# Mutating a nanobody against a PemK-like, MazF-like toxin

The target is a PemK-like, MazF-like toxin of a type II toxin-antitoxin system from Lachnospiraceae.

Target sequence: MVSQGEIIKVEGIKNHLLVVSRDIINENEVCIVIPLSNNFSESVTHIKNSFSKDLLITEQLRYIDLNTRFYKKLGTLPLNEMQNIIDVIQGLFDIL

Starting nanobody, numbered sequentially along the chain: EVQLVESGGGLVQPGGSLRLSCAASDYTGNIDMMGWYRQAPGKGREFVAAIDDDGDTLYADSVKGRFTISRDNSKNTVYLQMNSLRAEDTAVYYCAAWDPGNWTPSYWGQGTQVTVSS

Folding the sequences together gives this model.
């Protein structure tokens, strides 16, 4: 089972992925992730992290079913980073 | 259009070794990942190993410690060194390659038979 804040490597996906969904969702091995990527410049939604030099691309939220894919866990981000990341993601959906 | 050509399959005794190769041809860009799947008689196709263009690897638990995947980016060729082979490793082994950004294989080889038998 994956947890919120874990970074994973998944069969068939080059980018390392950060699990952003809550653990009540993740218990079914279905989760929402964002990629770590070196293809983008730093911005309000492309943010740094303590795991790697790649940026978190917060707008590239994707559903993934881990029941159908092999994966391994690579690490976990600190809670303070996760809070900032979630705040950025929540901001994507603000109504002005 | 990318074409994948596998080689190195064959018949081997338990405990033996084989080295599979897969070369990508007719190729104009960069291939993000290359890897191997296998399909035993009466079973579904299962993941074996993959390696990306940065050398990051992933192995199925059933082969970890026995199989080693490697890649020569200058030749767009992937290799699977299979050691300590067992009867349950008997399968058709398929090479796979991924275009950038794809989560499922973009290209498949024709397969090469590996048979582990006394």
């Amino acid at each position: 089972m994956v947890s919120q804040g874990e970074i994973i490597k998944v069969e068939g996906i080059k980018n390392h992925l950060l699990v952003v969904s809550r653990d009540i969702i993740n218990e079914n091995e279905v989760c929402i992730v964002i990629p770590l990527s070196n293809n983008f410049s730093e911005s309000v939604t492309h943010i740094k992290n303590s795991f790697s030099k790649d940026l978190l691309i917060t707008e590239q939220l994707r559903y993934i079913d881990l029941n159908t894919r092999f994966y391994k866990k690579l690490g976990t981000l600190p809670l303070n980073e996760m809070q900032n990341i979630i705040d950025v993601i929540q901001g994507l959906f603000d109504i002005l | 259009e990318v074409q994948l050509v596998e080689s190195g399959g064959g018949l081997v005794q338990p405990g033996g070794s084989l080295r599979l190769s897969c070369a990508a041809s007719d190729y104009t860009g960069n291939i993000d990942m290359m890897g191997w799947y296998r399909q035993a008689p009466g079973k579904g196709r299962e993941f074996v190993a993959a390696i990306d263009d940065d050398g990051d690897t992933l192995y199925a638990d059933s082969v970890k410690g026995r199989f080693t995947i490697s890649r020569d980016n200058s030749k767009n060729t992937v290799y699977l060194q299979m050691n300590s082979l067992r009867a349950e490793d008997t399968a058709v082994y398929y090479c796979a390659a991924w275009d950038p950004g794809n989560w499922t294989p973009s290209y498949w080889g024709q397969g090469t038979q590996v048979t582990v038998s006394s």

Every structure and outcome here is a computed prediction, and no affinity has been measured.

## Asp53 to Ala and Leu58 to Arg

What do these two CDR2 mutations do to the interaction with the target?

Prediction: They loosen it greatly, and the variant cannot be placed with confidence. In the starting nanobody, Asp53 forms a salt bridge with target Lys14, while Leu58 rests against target Glu11, Phe70 and Lys72. Alanine removes the acid and arginine brings positive charge near a lysine, so either could be responsible. The starting sequence remains the working design.

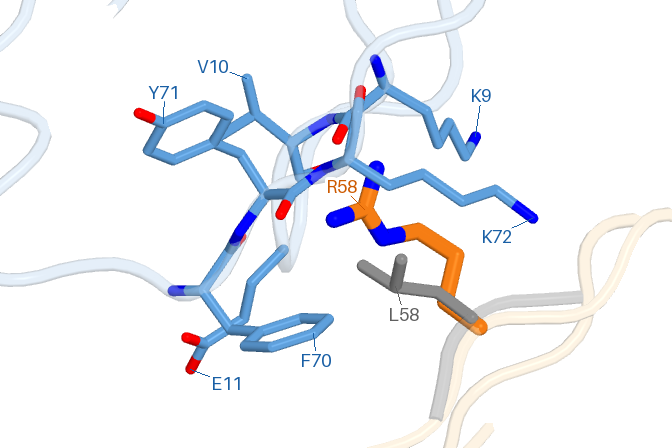
Leu58 to Arg, overlaid on the earlier pose near target Glu11, Phe70 and Lys72, with the old side chain gray, the new one orange and target residues blue. In every panel, a dashed line is a polar contact in that particular model; the description keeps to bonds found in a majority of the models.

## Asp52 to Thr

Does binding drop with Asp52 to Thr?

Prediction: No, it climbs, and this variant becomes the working design. The CDR2 residue gives up a salt bridge with target Lys9 but still lies against target Lys14. Binder Asp56 pairs with Lys9 in the new design, so a neighbouring acid may make the charge at 52 dispensable.

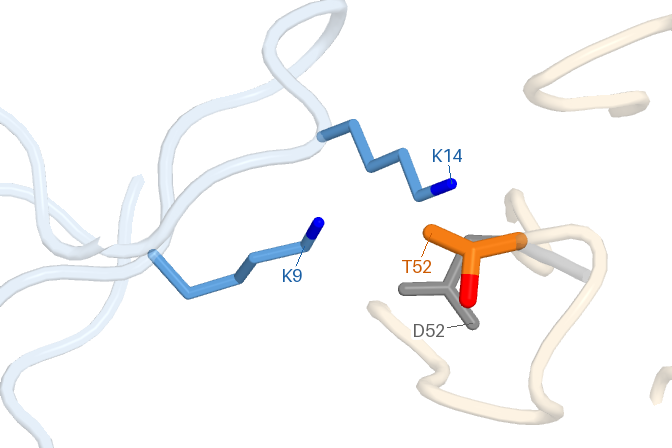
Asp52 to Thr, with target Lys9 and Lys14.

## Asp53 to Arg

How does Asp53 to Arg stack up against the working design?

Prediction: It falls far behind, with no reliable bound arrangement. Arginine replaces the acid that pairs with target Lys14, probably turning attraction into repulsion. Asp53 stays.

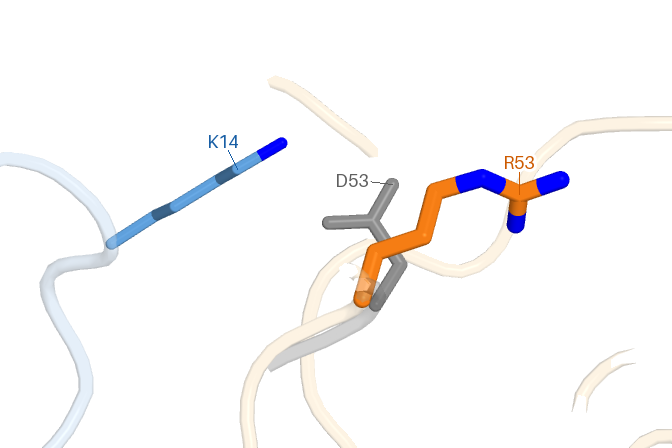
Asp53 to Arg, overlaid on the earlier pose beside target Lys14.

## Asp53 to Glu and Leu58 to Tyr

What is the binding outcome of Asp53 to Glu together with Leu58 to Tyr?

Prediction: Binding is severely impaired, and the complex is uncertain. Glutamate keeps the charge facing target Lys14 but extends it farther. Tyrosine puts a bulky ring where leucine fits against target Lys9, Glu11, Phe70 and Lys72. Either change in shape might be at fault, and neither is kept.

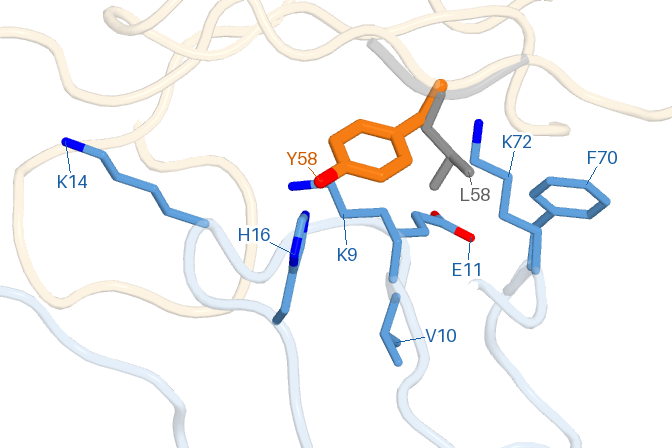
Leu58 to Tyr, overlaid on the earlier pose near target Lys9, Glu11, Phe70 and Lys72.

## Thr52 to Val and Tyr59 to Glu

What happens to binding if we go with Thr52 to Val and Tyr59 to Glu?

Prediction: It is roughly unchanged. Valine, similar in shape to threonine, also leans on target Lys14, and binder Met33 picks up contact with that lysine. CDR2 position 59 only grazes target Phe70 before and after. Neither the hydroxyl at 52 nor the ring at 59 seems essential, though opposing effects could cancel. The working design keeps Thr52 and Tyr59.

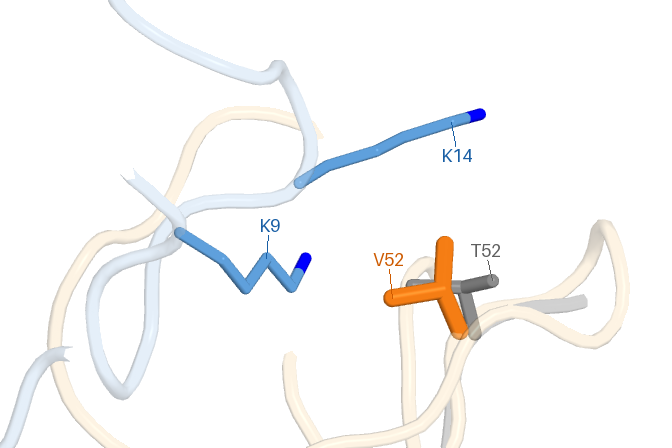
Thr52 to Val, with target Lys9 and Lys14.

## Asp53 to Gly

Does Asp53 to Gly favour or disfavour binding?

Prediction: It strongly disfavours binding, leaving no dependable pose, and is discarded. Glycine offers target Lys14 no side chain and may also make CDR2 more flexible. Simply removing the acid appears costly, even without reversing its charge.

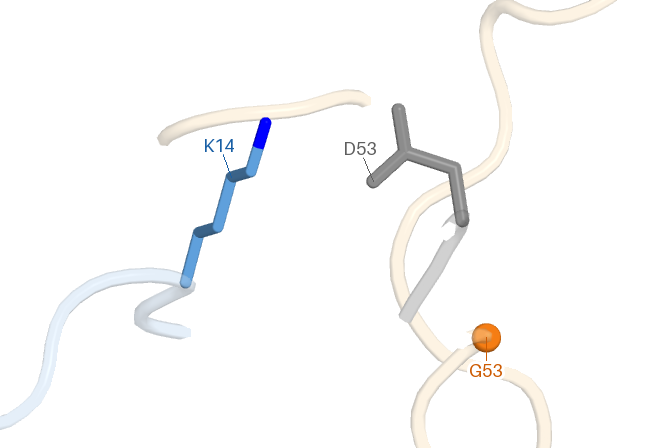
Asp53 to Gly, with target Lys14.

## Asp56 to Asn

What does Asp56 to Asn do to the interaction?

Prediction: It loosens it sharply, and the nanobody's placement becomes doubtful. Asp56 in CDR2 makes a salt bridge with target Lys9 and a hydrogen bond with target His16. Asparagine has nearly the same shape but is neutral, which suggests the charge matters here. The mutation is dropped.

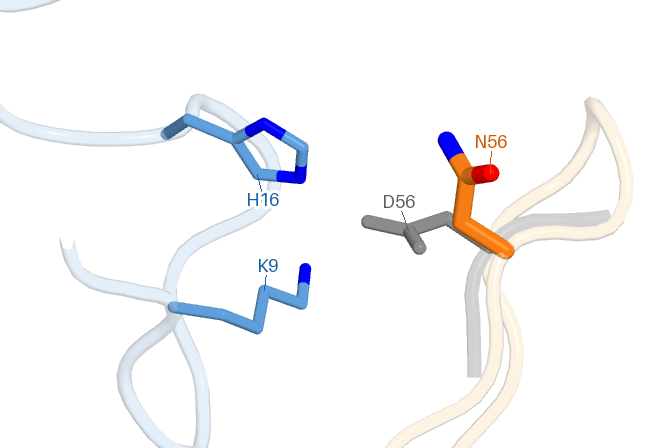
Asp56 to Asn, overlaid on the earlier pose beside target Lys9 and His16.

## Leu58 to Met

Does binding drop with Leu58 to Met?

Prediction: Yes, steeply, so Leu58 stays. Methionine still touches target Lys9, Glu11 and Phe70, but trades Lys72 for Val10 and Tyr71. Elsewhere, binder Tyr37 loses packing on target Glu11, binder Asp56 its hydrogen bond to target His16, and binder Trp103 its packing on target Arg69. The longer side chain may shift how the whole nanobody sits.

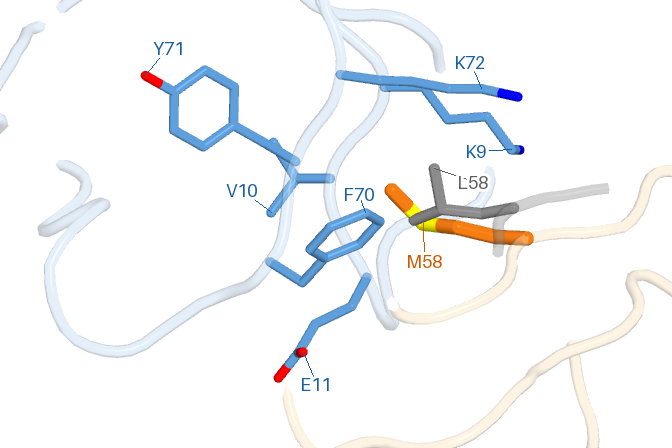
Leu58 to Met, with target Lys9, Val10, Glu11, Phe70, Tyr71 and Lys72.

## Leu58 to Ile

How does Leu58 to Ile compare with the working design?

Prediction: It comes in behind and is not kept. Isoleucine also exchanges target Lys72 for Val10 and Tyr71, and binder Tyr37 again loses packing on target Glu11. Binder Asp56, Thr57 and Ala60 gain contacts with target Lys9, Lys72 and Phe70 respectively, without making up the difference. Leucine's particular branching seems to matter, since isoleucine is the same size.

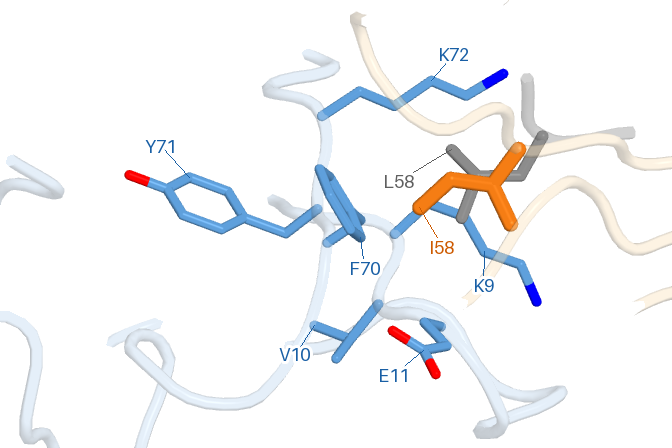
Leu58 to Ile, with target Lys9, Val10, Glu11, Phe70, Tyr71 and Lys72.

## Asp56 to Glu

How would you characterise binding after Asp56 to Glu?

Prediction: It is improved, and Glu56 joins Thr52 in the working design. Glutamate preserves the salt bridge with target Lys9 and the hydrogen bond with target His16, and now packs against both. Its extra methylene plausibly gives a closer fit while retaining the charge that asparagine lacks.

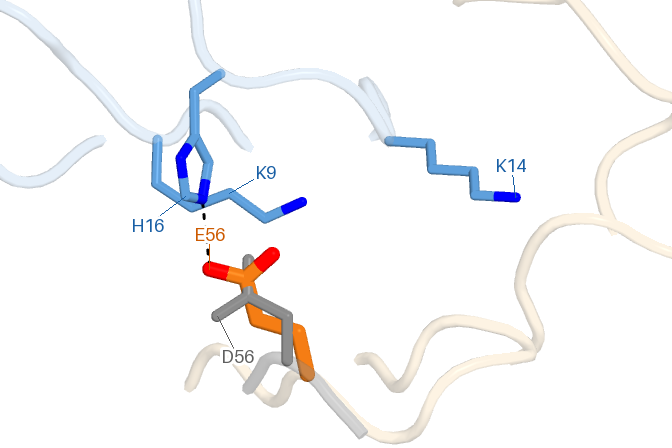
Asp56 to Glu, with target Lys9, Lys14 and His16.

## Trp103 to Tyr

What happens to binding with Trp103 to Tyr?

Prediction: It gets much weaker, and the variant is set aside. Trp103 in CDR3 lies against target Ile13, Arg62 and Ile64, with a backbone hydrogen bond to target Arg69. Tyrosine retains all this and adds packing on Arg69, while binder Asp32 loses a salt bridge with target Lys14. These contacts hardly explain so large a fall, though the hydroxyl may sit poorly in a largely nonpolar patch.

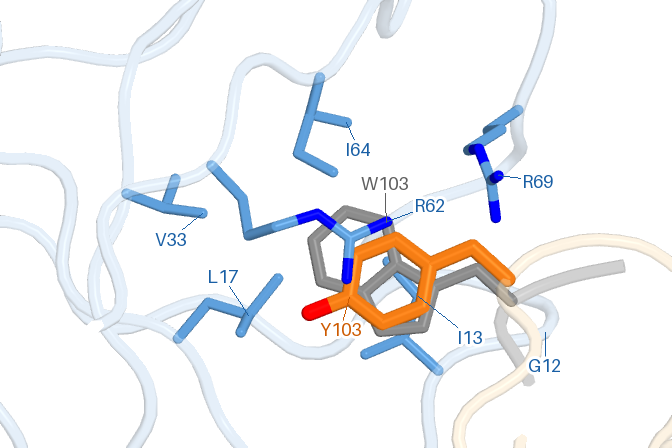
Trp103 to Tyr, with target Ile13, Arg62, Ile64 and Arg69.

## Trp103 to Met

Is Trp103 to Met favourable or unfavourable for binding?

Prediction: It is highly unfavourable and is not adopted. Methionine touches target Ile13 and Arg69 and keeps the backbone hydrogen bond, but misses target Arg62 and Ile64. Binder Asp32 loses its bridge to target Lys14, and binder Trp98 its hydrogen bond to the backbone of target Gly12. A flexible chain apparently cannot cover this surface as a flat ring does.

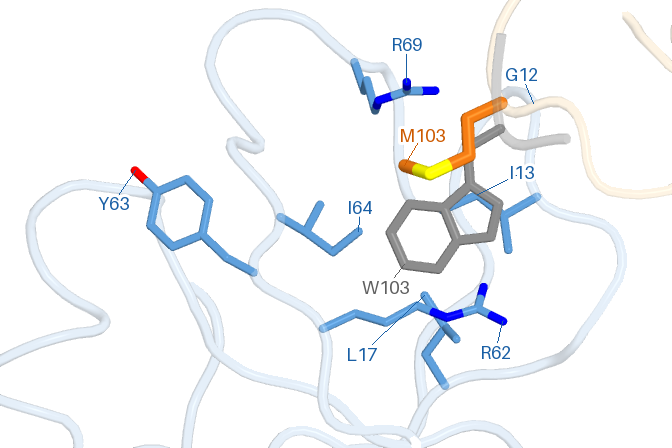
Trp103 to Met, with target Ile13, Arg62, Ile64 and Arg69.

## Trp103 to Ser

What does Trp103 to Ser do to the interaction?

Prediction: It loosens it a great deal, so Trp103 stays. Serine forms hydrogen bonds with target Arg62 and Arg69 but packs only on Ile13. Binder Asp32 and Trp98 lose the same bonds as in the methionine variant, and binder Met33 comes away from target Ile13. New polar contacts seem a poor substitute for nonpolar bulk here.

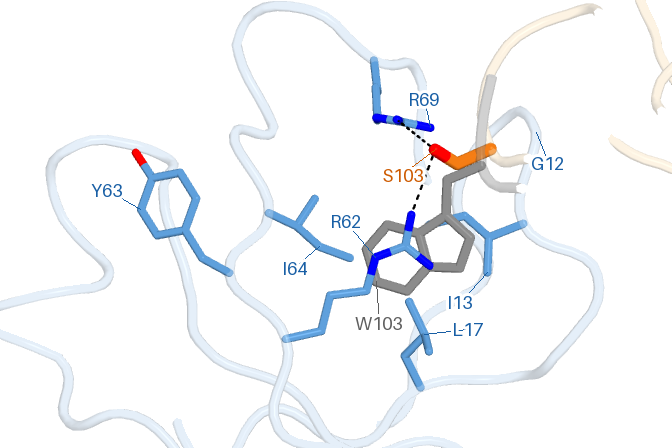
Trp103 to Ser, with target Ile13, Arg62, Ile64 and Arg69.

## Met33 to Ser

Does binding drop with Met33 to Ser?

Prediction: No, it rises, and Ser33 enters the working design. Met33 in CDR1 lies across target Gly12, Ile13 and Lys14, whereas serine touches only Gly12 and forms a hydrogen bond with its backbone. Binder Trp103 also reaches target Val33, suggesting that the smaller residue lets the nanobody settle closer. The binder's Asp32 salt bridge and Trp98 hydrogen bond disappear here too, so their loss alone is unlikely to explain the results at 103.

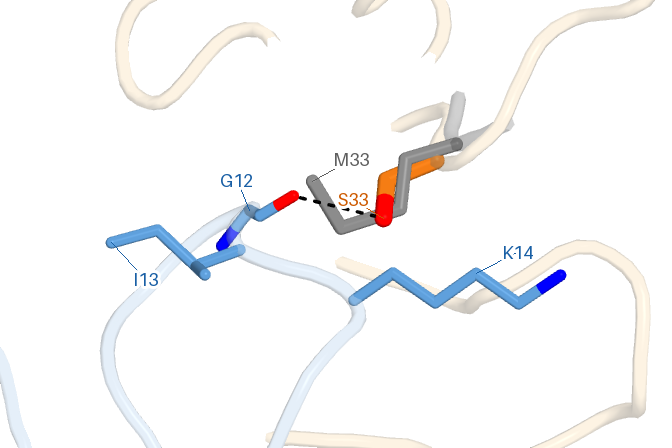
Met33 to Ser, with target Gly12, Ile13 and Lys14.

## Tyr59 to Phe and Trp103 to Phe

How does the variant with Tyr59 to Phe and Trp103 to Phe stack up against the working design?

Prediction: It moves ahead, and both mutations are carried forward. Phe103 matches tryptophan's current contacts with target Ile13, Leu17, Val33, Arg62 and Ile64, and keeps the backbone bond to Arg69. Position 59 still only brushes target Phe70 and Lys72. Binder Asp53 gains packing on target Lys14, while binder Glu56 loses its salt bridge with target Lys9. A wholly nonpolar ring may suit the patch around 103, but neither mutation is tested alone, so neither can take the credit.

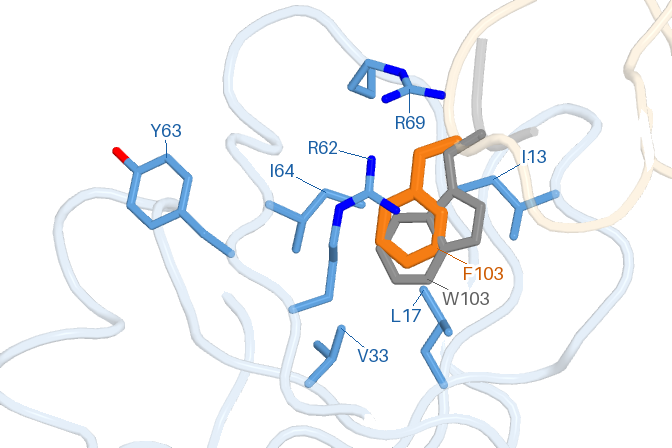
Trp103 to Phe, with target Ile13, Leu17, Val33, Arg62, Ile64 and Arg69.

## Ser33 to Tyr and Leu58 to Glu

What is the binding outcome of Ser33 to Tyr together with Leu58 to Glu?

Prediction: Binding is heavily impaired, with no trustworthy complex, and both mutations are dropped. Tyrosine may crowd target Gly12, where serine makes its hydrogen bond. Glutamate might attract target Lys9 and Lys72, but it also puts an acid beside target Glu11 and replaces leucine's nonpolar contact with Phe70. The two effects cannot be separated.

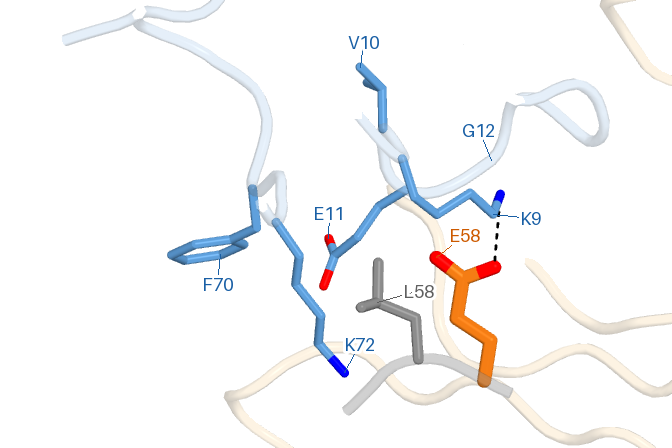
Leu58 to Glu, with target Lys9, Glu11, Phe70 and Lys72.

## Leu58 to Met with Ser33, Glu56, Phe59 and Phe103 in place

What happens to binding if Leu58 to Met is made in this background?

Prediction: It gets weaker, so Leu58 remains. This time methionine keeps target Lys9, Phe70 and Lys72 and adds Val10 and Tyr71, but leaves Glu11. The contacts differ between the two backgrounds, yet both favour leucine, probably for its compact shape.

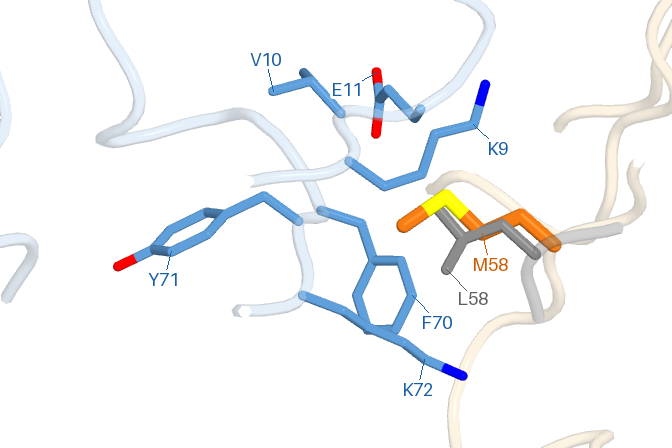
Leu58 to Met, with target Lys9, Val10, Glu11, Phe70, Tyr71 and Lys72.

## Phe103 to His

Does Phe103 to His favour or disfavour binding?

Prediction: It markedly disfavours binding, and no convincing pose emerges. Histidine offers a smaller, polar ring where phenylalanine meets target Ile13, Leu17, Val33 and Ile64. As with tyrosine, aromatic character alone seems insufficient. Phe103 is retained.

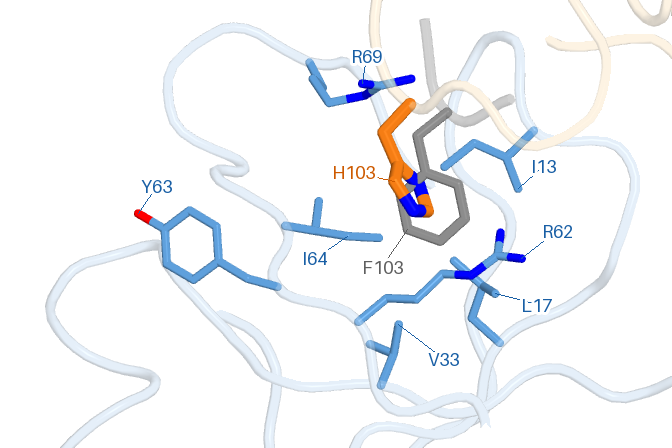
Phe103 to His, with target Ile13, Leu17, Val33, Arg62 and Ile64.

## Asp53 to Ser

What does Asp53 to Ser do to the interaction?

Prediction: It loosens it drastically, and Asp53 stays. Aspartate both packs against target Lys14 and pairs with its charge, while serine scarcely reaches it. Binder Phe103 also loses contact with target Val33. A small polar group apparently cannot stand in for the acid.

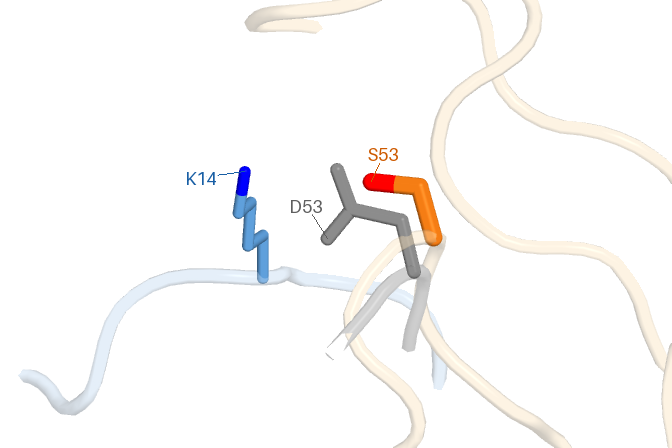
Asp53 to Ser, with target Lys14.

## The final design

The best design overall carries Met33 to Ser, Asp52 to Thr, Asp56 to Glu, Tyr59 to Phe and Trp103 to Phe. It is predicted to bind far better than the starting nanobody, with a confidently modelled interface.

Final sequence: EVQLVESGGGLVQPGGSLRLSCAASDYTGNIDSMGWYRQAPGKGREFVAAITDDGETLFADSVKGRFTISRDNSKNTVYLQMNSLRAEDTAVYYCAAWDPGNFTPSYWGQGTQVTVSS

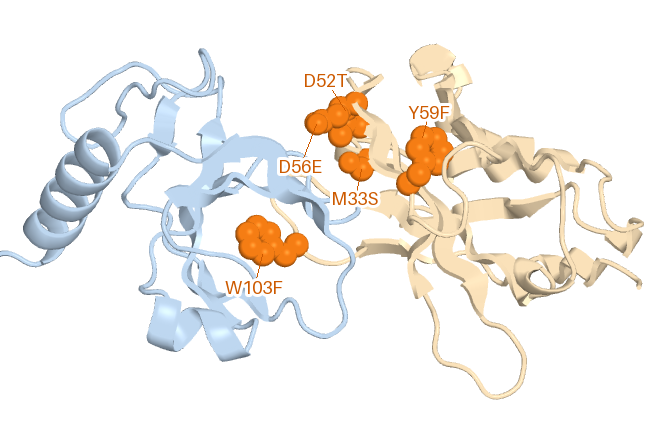
The whole final complex, with the target pale blue, the binder pale orange and side chains that differ from the start as orange spheres.

## What does this target want from a binder?

The predictions favour acids at two CDR2 positions. Binder Asp53 pairs with target Lys14, and every variant replacing it fares far worse, although alanine and glutamate appear only alongside other mutations. At binder position 56, beside target Lys9 and His16, glutamate is preferred to aspartate and neutral asparagine does poorly, even though the final model lacks the Lys9 salt bridge.

They also favour closely fitting nonpolar side chains. Binder position 58 prefers leucine, even over isoleucine or methionine, against target Lys9, Glu11, Phe70 and Lys72. Binder position 103 suits phenylalanine or tryptophan against target Ile13, Leu17, Val33, Arg62 and Ile64. Tyrosine, histidine, methionine and serine are disfavoured there.

Near the target's Gly12 to Lys14 loop, small neutral residues do well: serine at binder position 33 and threonine, or perhaps valine, at 52. Binder position 59 is peripheral and appears tolerant. The binder's framework adds Tyr37 against target Glu11 and Phe47 against Glu11 and Phe70, though neither is varied.

Overall, the predictions argue against removing either acid, reshaping Leu58, or giving up the hydrophobic ring at 103 for extra hydrogen bonds.